The binder covers a mostly helical surface of its target, a DUF3168 domain-containing protein. Two stretches of the target chain meet there, each running from a helix into a loop, and present a tyrosine, leucines and alanines among largely acidic neighbours. The binder is a nanobody that reaches this patch with its three variable loops, CDR1, CDR2 and CDR3.

Target sequence: MRLIRDVPSTVLRMAVFKLLKEGQTIPIHGSVPKGAKLPYITLGAATFKPLSNKDLIIWDASLNVEVWAGEDGKKQVNETLNDICALISAYGCDMELPQYRINSTQIDLVEDFPEVSTGYHGTVTILFTIQNFNKKEV

Starting nanobody: EVQLLESGGGEVQPGGSLRLSCAASGFTFSEYVMHWYRQAPGKQREWVSTITPSGNTYYAESVKGRFTISRDNAKNTLYLQMSSLRAEDTAVYYCARFEIKNNSPKVWGQGTLVTVKP

In silico complex, binder last:
Amino acid sequence: MRLIRDVPSTVLRMAVFKLLKEGQTIPIHGSVPKGAKLPYITLGAATFKPLSNKDLIIWDASLNVEVWAGEDGKKQVNETLNDICALISAYGCDMELPQYRINSTQIDLVEDFPEVSTGYHGTVTILFTIQNFNKKEV
Amino acid sequence: EVQLLESGGGEVQPGGSLRLSCAASGFTFSEYVMHWYRQAPGKQREWVSTITPSGNTYYAESVKGRFTISRDNAKNTLYLQMSSLRAEDTAVYYCARFEIKNNSPKVWGQGTLVTVKP
Repeated sequence: MRLIRDVPSTVLRMAVFKLLKEGQTIPIHGSVPKGAKLPYITLGAATFKPLSNKDLIIWDASLNVEVWAGEDGKKQVNETLNDICALISAYGCDMELPQYRINSTQIDLVEDFPEVSTGYHGTVTILFTIQNFNKKEV
Repeated sequence: EVQLLESGGGEVQPGGSLRLSCAASGFTFSEYVMHWYRQAPGKQREWVSTITPSGNTYYAESVKGRFTISRDNAKNTLYLQMSSLRAEDTAVYYCARFEIKNNSPKVWGQGTLVTVKP
């Protein structure tokens, strides 16, 4: 029997992508196409820290969500950041991840600032506690 | 207990206006994406409009420019202002809360009837 301790990176990203695609209308891209129109959302850096537990595999995870807008986009970025935070607060623990469960979410940091080359930029850092739920483990 | 209660439906002549309301309770209304849907007799329920927590709004092409969705988070109330009403707008109108789980029961109101008579 194979012990499963997979890092939940792909399943977390897919779940957050689905939530943001379905819960609001600013486009979200996995790979930004050449010439993509502003504004848009991307998923940025993520971290995964395993917590010790003999019976359960728990991950402390973080994920950056990036909002990109043009030079006059400060209001648009701030409204999008607010919607991302509200979606995570309302729906984050209800996201469906195969073989995992999100036990908790927390907004860690929200930043917004002008970006010389592209216009205006926003970042949300989201913390997750993710439990591996596999019926085959002993 | 999550509840949604629509009101404000009625009979109007073509070109008329109505304002629908949806009273929400049992959840933190301000954090949720809300929809209006409608269902004409013998047809499938169709999406009409969506509003995000921050107030961003979206509309089906058939109602764009005639309908306005809004929300009052302090009163836990969703609105649909309808104008330039047409016979094809005759339907039962429902408010709904967006749900991310595919198999969860959707949260709907009981609906309010809008009839546009010639």

All structures and binding outcomes here are computed, and none was measured in an experiment. Residues are numbered sequentially along each chain, without an antibody numbering scheme. Each step makes one swap in the running best, which is initially the starting nanobody.

## Step 1: F98D

Q: What does F98D, in CDR3, do?

A: Predicted binding is greatly reduced. F98 rests against target E22, G23 and Y91, with a backbone hydrogen bond to Y91, while the variant has no reliably modelled pose. Aspartate probably sacrifices ring packing and brings a negative charge near the target's E22.

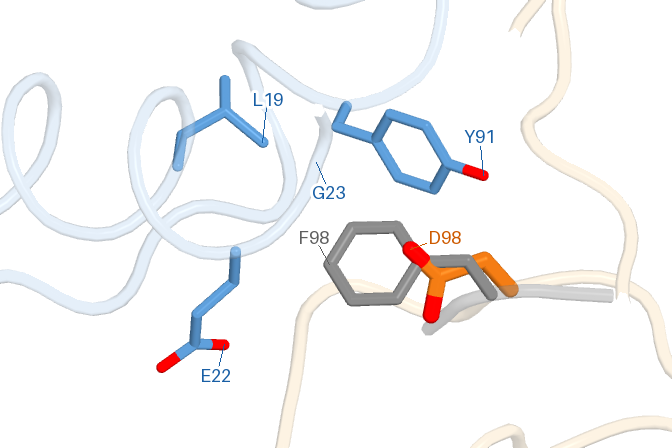
F98D beside target L19, E22, G23 and Y91, with the old side chain gray, the new one orange and target residues blue. These views use one predicted model apiece and draw its polar contacts as dashes; the text counts only contacts that most of the models share.

## Step 2: Y32F

Q: How does Y32F, which removes a hydroxyl from CDR1, fare?

A: Predicted binding is essentially unchanged, and Y32 stays. Either ring lies against target A90 and Y91, suggesting that the ring does most of the work here. Binder S54 also picks up contact with target E79.

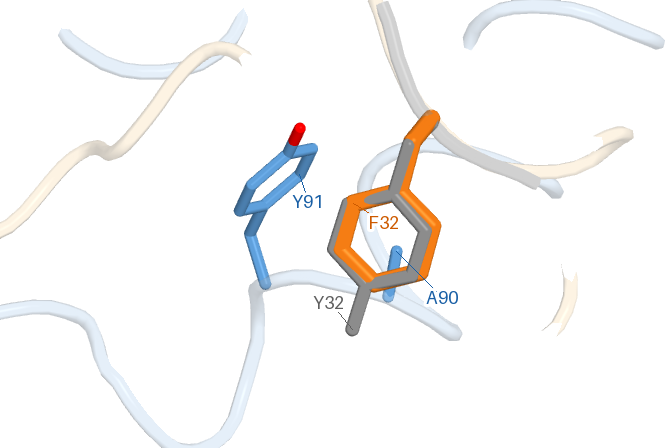
Y32F with target A90 and Y91.

## Step 3: I100L

Q: What follows from I100L, a swap between isomers in CDR3?

A: The variant is predicted to bind far more weakly. I100 nestles among target K18, L19, Y91 and D94, and its backbone hydrogen-bonds to K18. Leucine yields no dependable pose despite similar size and hydrophobicity, so the branching pattern may matter.

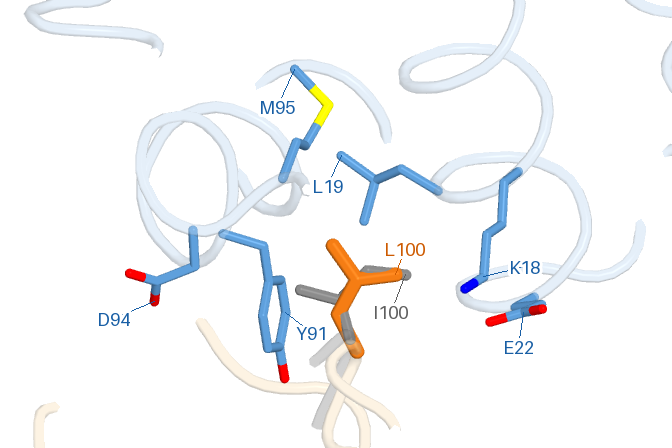
I100L among target K18, L19, Y91 and D94.

## Step 4: V33S

Q: What is the effect of V33S in CDR1?

A: It brings a large predicted loss. V33 touches target G23 and hydrogen-bonds through its backbone to target Y91. The serine variant cannot be placed with confidence; a smaller, polar group may cover the surface over the glycine poorly.

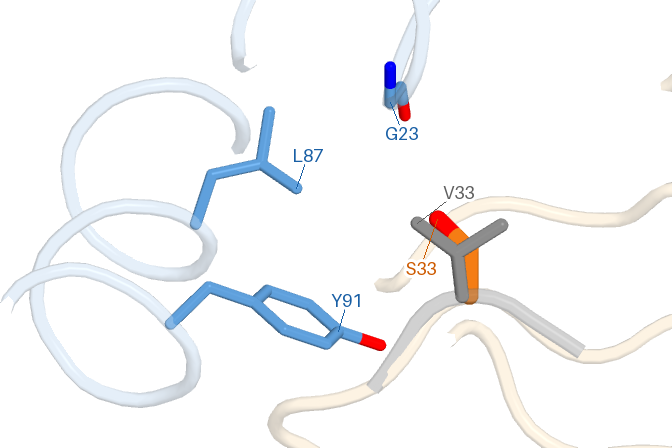
V33S near target G23, L87 and Y91.

## Step 5: R97K

Q: How does R97K, at the base of CDR3, compare?

A: It is expected to be a much weaker binder. R97 only grazes target Y91, and the lysine variant's pose is uncertain. That contact does not explain the loss, though arginine might support the loop's shape.

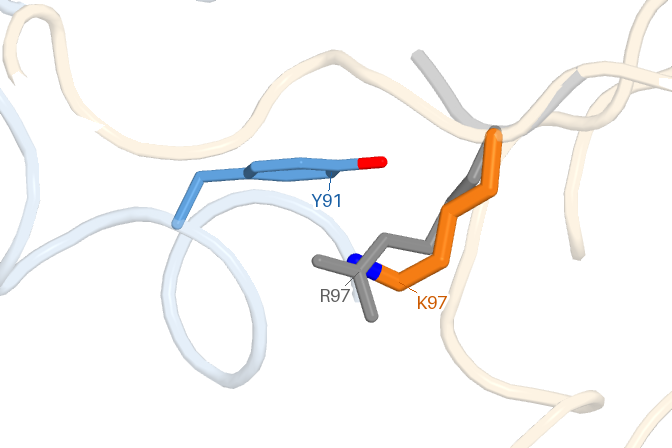
R97K beside target Y91.

## Step 6: F98L

Q: What happens with F98L in CDR3?

A: Predicted binding is reduced. Leucine keeps the packing and backbone hydrogen bond with target Y91 but gives up target E22 and G23. Binder I100 gains contact with target M95 and loses its hydrogen bond to target K18. Leucine seems to replace only part of the ring's surface.

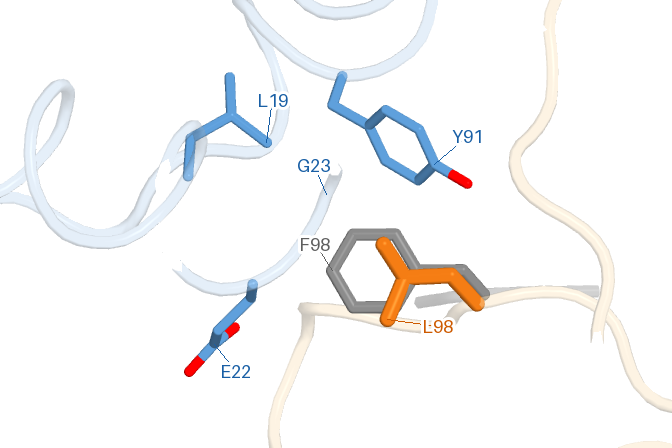
F98L with target E22, G23 and Y91.

## Step 7: N102L

Q: What does N102L, further along CDR3, bring?

A: The result is a large predicted loss. N102 merely brushes target K18 and E96, and no trustworthy pose emerges with leucine. These slight contacts leave the outcome unexplained.

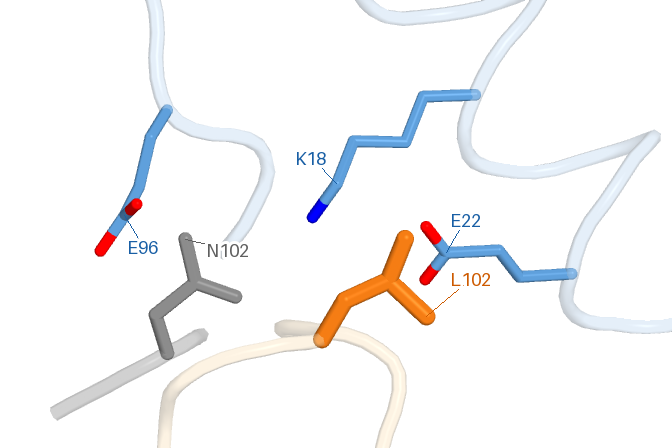
N102L near target K18, E22 and E96.

## Step 8: F98N

Q: How does the design respond to F98N in CDR3?

A: It is predicted to bind far more weakly. The ring that covers target E22, G23 and Y91 is gone, and the pose becomes uncertain. Since neutral asparagine fares like aspartate, lost hydrophobic packing is a likelier cause than charge alone.

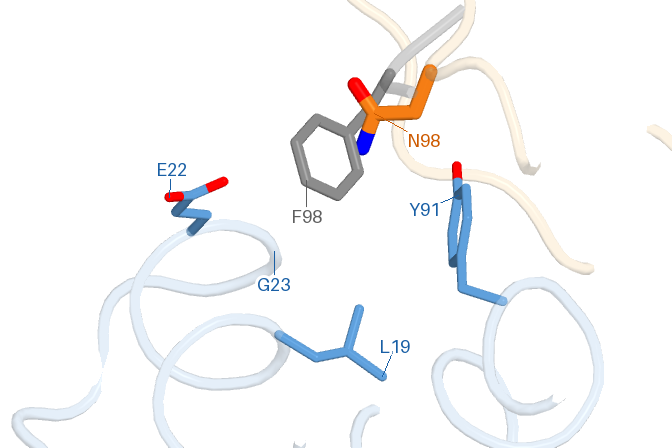
F98N beside target E22, G23 and Y91.

## Step 9: N56D

Q: What comes of N56D in CDR2?

A: Predicted binding is sharply reduced. N56 hydrogen-bonds to target D83, whereas the variant has no reliable pose. Aspartate lacks the amide's hydrogen-bond donor and would probably repel that acidic partner.

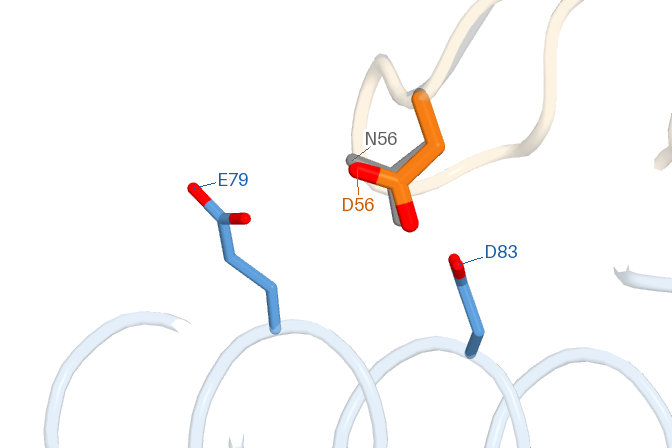
N56D with target E79 and D83.

## Step 10: E31N

Q: What does E31N do in CDR1?

A: The variant is predicted to bind more tightly and becomes the running best. E31 skims target A86, S89 and A90, while N31 settles against A86. A shorter, neutral side chain may be easier to accommodate on this uncharged part of the helix.

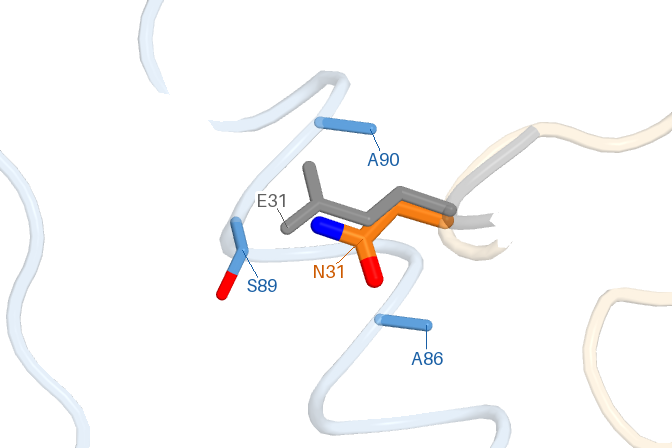
E31N beside target A86, S89 and A90.

## Step 11: I100V

Q: How does I100V, which trims a carbon from CDR3, fare?

A: It is expected to be a much weaker binder than the running best. Valine still meets target Y91 and D94 but loses target K18 and L19, including the backbone hydrogen bond to K18. Binder N102 gains a backbone hydrogen bond to target E96, while binder Y32 loses one that its side chain makes to the backbone of target A90. Together with I100L, this suggests that both reach and shape count.

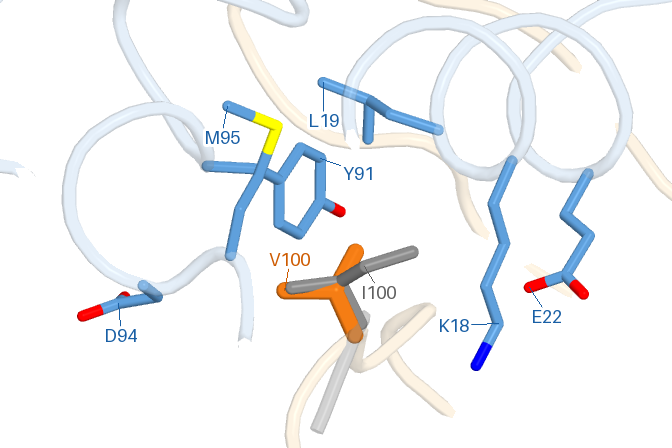
I100V among target K18, L19, Y91 and D94.

## Step 12: S54L

Q: What is the effect of S54L in CDR2?

A: There is a large predicted loss. S54 touches target E79 and hydrogen-bonds to target D83 through both backbone and side chain. Leucine gives no convincing pose, plausibly because it puts hydrophobic bulk beside acids that favor a hydrogen-bond donor.

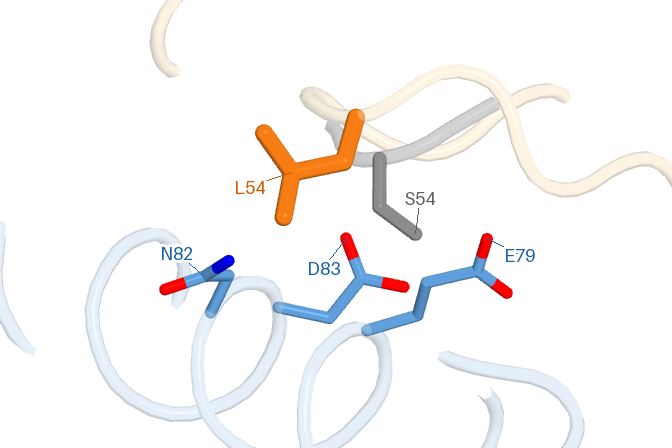
S54L near target E79, N82 and D83.

## Step 13: I100D

Q: What happens with I100D in CDR3?

A: Predicted binding is greatly reduced. Isoleucine's fit against target K18, L19, Y91 and D94 gives way to an uncertain pose. Aspartate presumably cannot supply that packing, and it may also repel the target's D94.

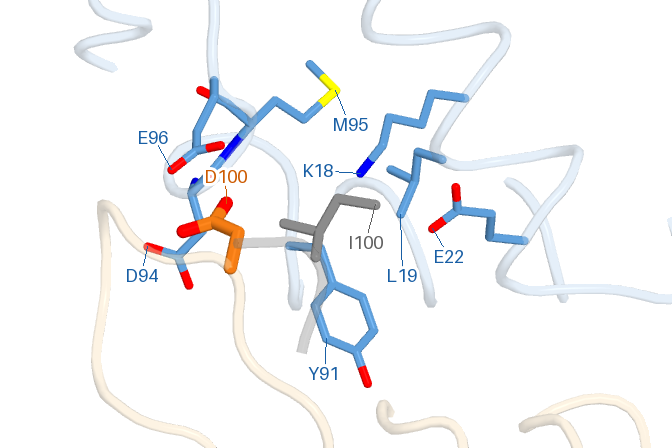
I100D with target K18, L19, Y91 and D94.

## Step 14: Y58M

Q: How does Y58M, at the end of CDR2, compare?

A: Predicted binding is improved, and the running best now carries E31N/Y58M. Both side chains lie against target T25, and after the swap binder N56 does too. Flexible methionine may let the loop settle more closely, although the contacts change little.

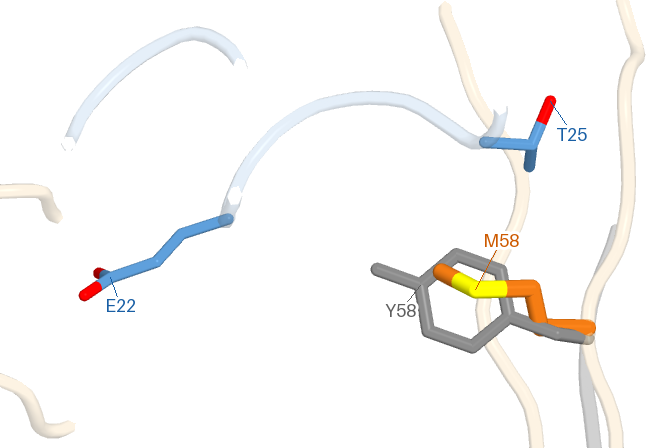
Y58M beside target E22 and T25.

## Step 15: T52Q

Q: What follows from T52Q in CDR2?

A: The variant is predicted to bind far more weakly. Glutamine keeps contact with target Q24 but lacks threonine's hydrogen bond to target D83. Binder N56 also leaves target T25, and a salt bridge gained between binder K101 and target D94 does not compensate. The longer side chain probably misplaces its donor.

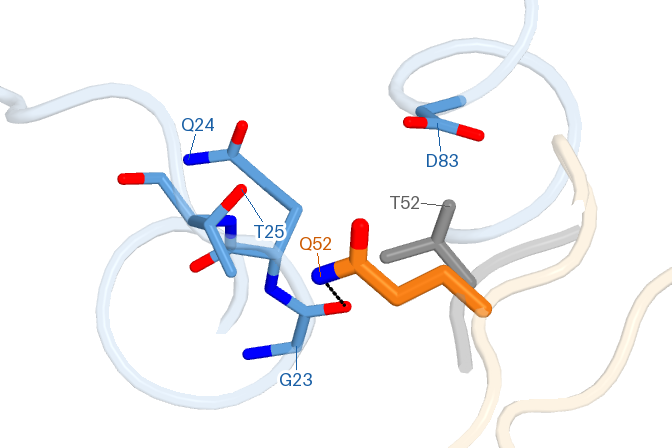
T52Q among target Q24, T25 and D83.

## Step 16: S54R

Q: What does S54R bring to CDR2?

A: It is expected to be a weaker binder. Arginine lies along target N82 and D83 and retains the backbone hydrogen bond to D83. Serine's side-chain bond to D83 is lost, as are its packing and hydrogen bond with target E79.

Elsewhere, binder P53 meets target L87, binder N56 hydrogen-bonds to target D83, and binder E99 no longer sits near the like-charged target D94. These changes and arginine's positive charge may explain why the predicted loss is smaller than with leucine.

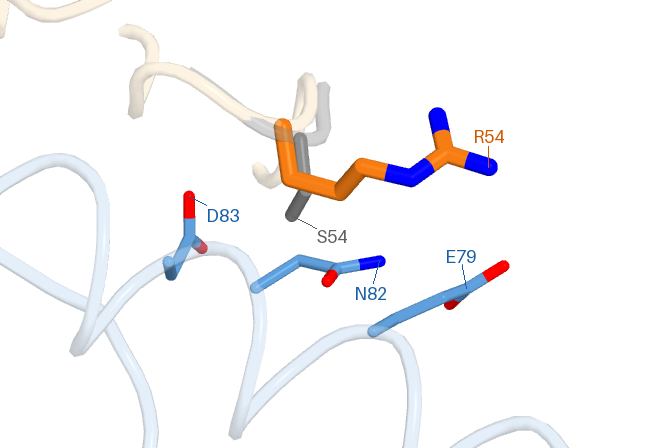
S54R with target E79, N82 and D83.

## Step 17: F98P

Q: How does F98P fare in CDR3?

A: The predicted loss is large. In the running best, F98 rests on target E22 and Y91 and forms a backbone hydrogen bond to Y91. The variant cannot be placed reliably. Proline lacks both the aromatic ring and a backbone NH, and may distort the loop.

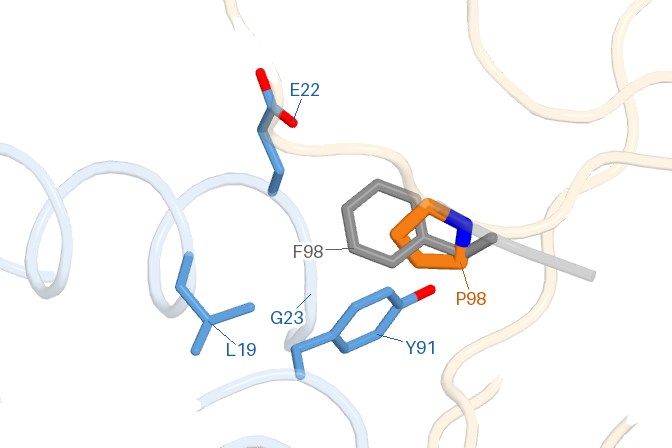
F98P near target E22, G23 and Y91.

## What this target wants

The overall best design is E31N/Y58M. It is predicted to bind much more tightly than the starting nanobody, and its interface is modelled with confidence.

Final nanobody: EVQLLESGGGEVQPGGSLRLSCAASGFTFSNYVMHWYRQAPGKQREWVSTITPSGNTMYAESVKGRFTISRDNAKNTLYLQMSSLRAEDTAVYYCARFEIKNNSPKVWGQGTLVTVKP

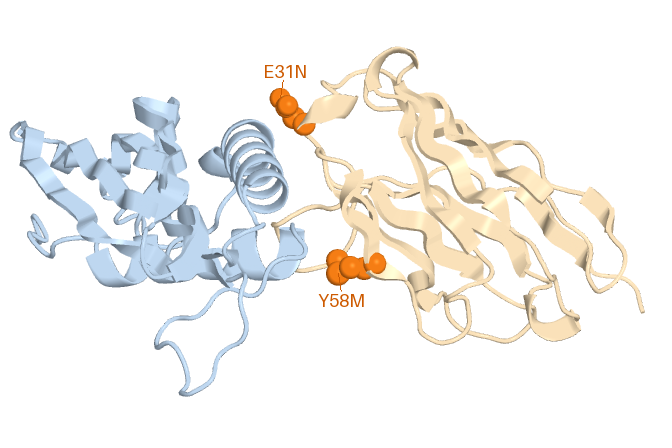
The final complex, with the target pale blue, the binder pale orange and the side chains changed by E31N/Y58M as orange spheres.

The predictions favor close packing around target Y91, supplied by binder Y32, V33, F98 and I100. Position 32 accepts either tyrosine or phenylalanine, while 33 prefers valine to serine. Position 98 does best with its aromatic ring, and 100 with the particular shape of isoleucine, for which neither leucine nor valine substitutes.

Around target E79 and D83, the predictions favor short hydroxyl side chains at binder positions 52 and 54, and a neutral amide at 56. The predicted gains come at positions with light contact: asparagine at binder 31 against target A86, and methionine at binder 58 against target T25.

The predictions argue against adding acids near target E22, D83 or D94, making the binder's hydrophobic positions polar, or enlarging its T52 and S54. They also favor keeping binder R97 and N102, where the swaps tried are costly even though these residues scarcely meet the target.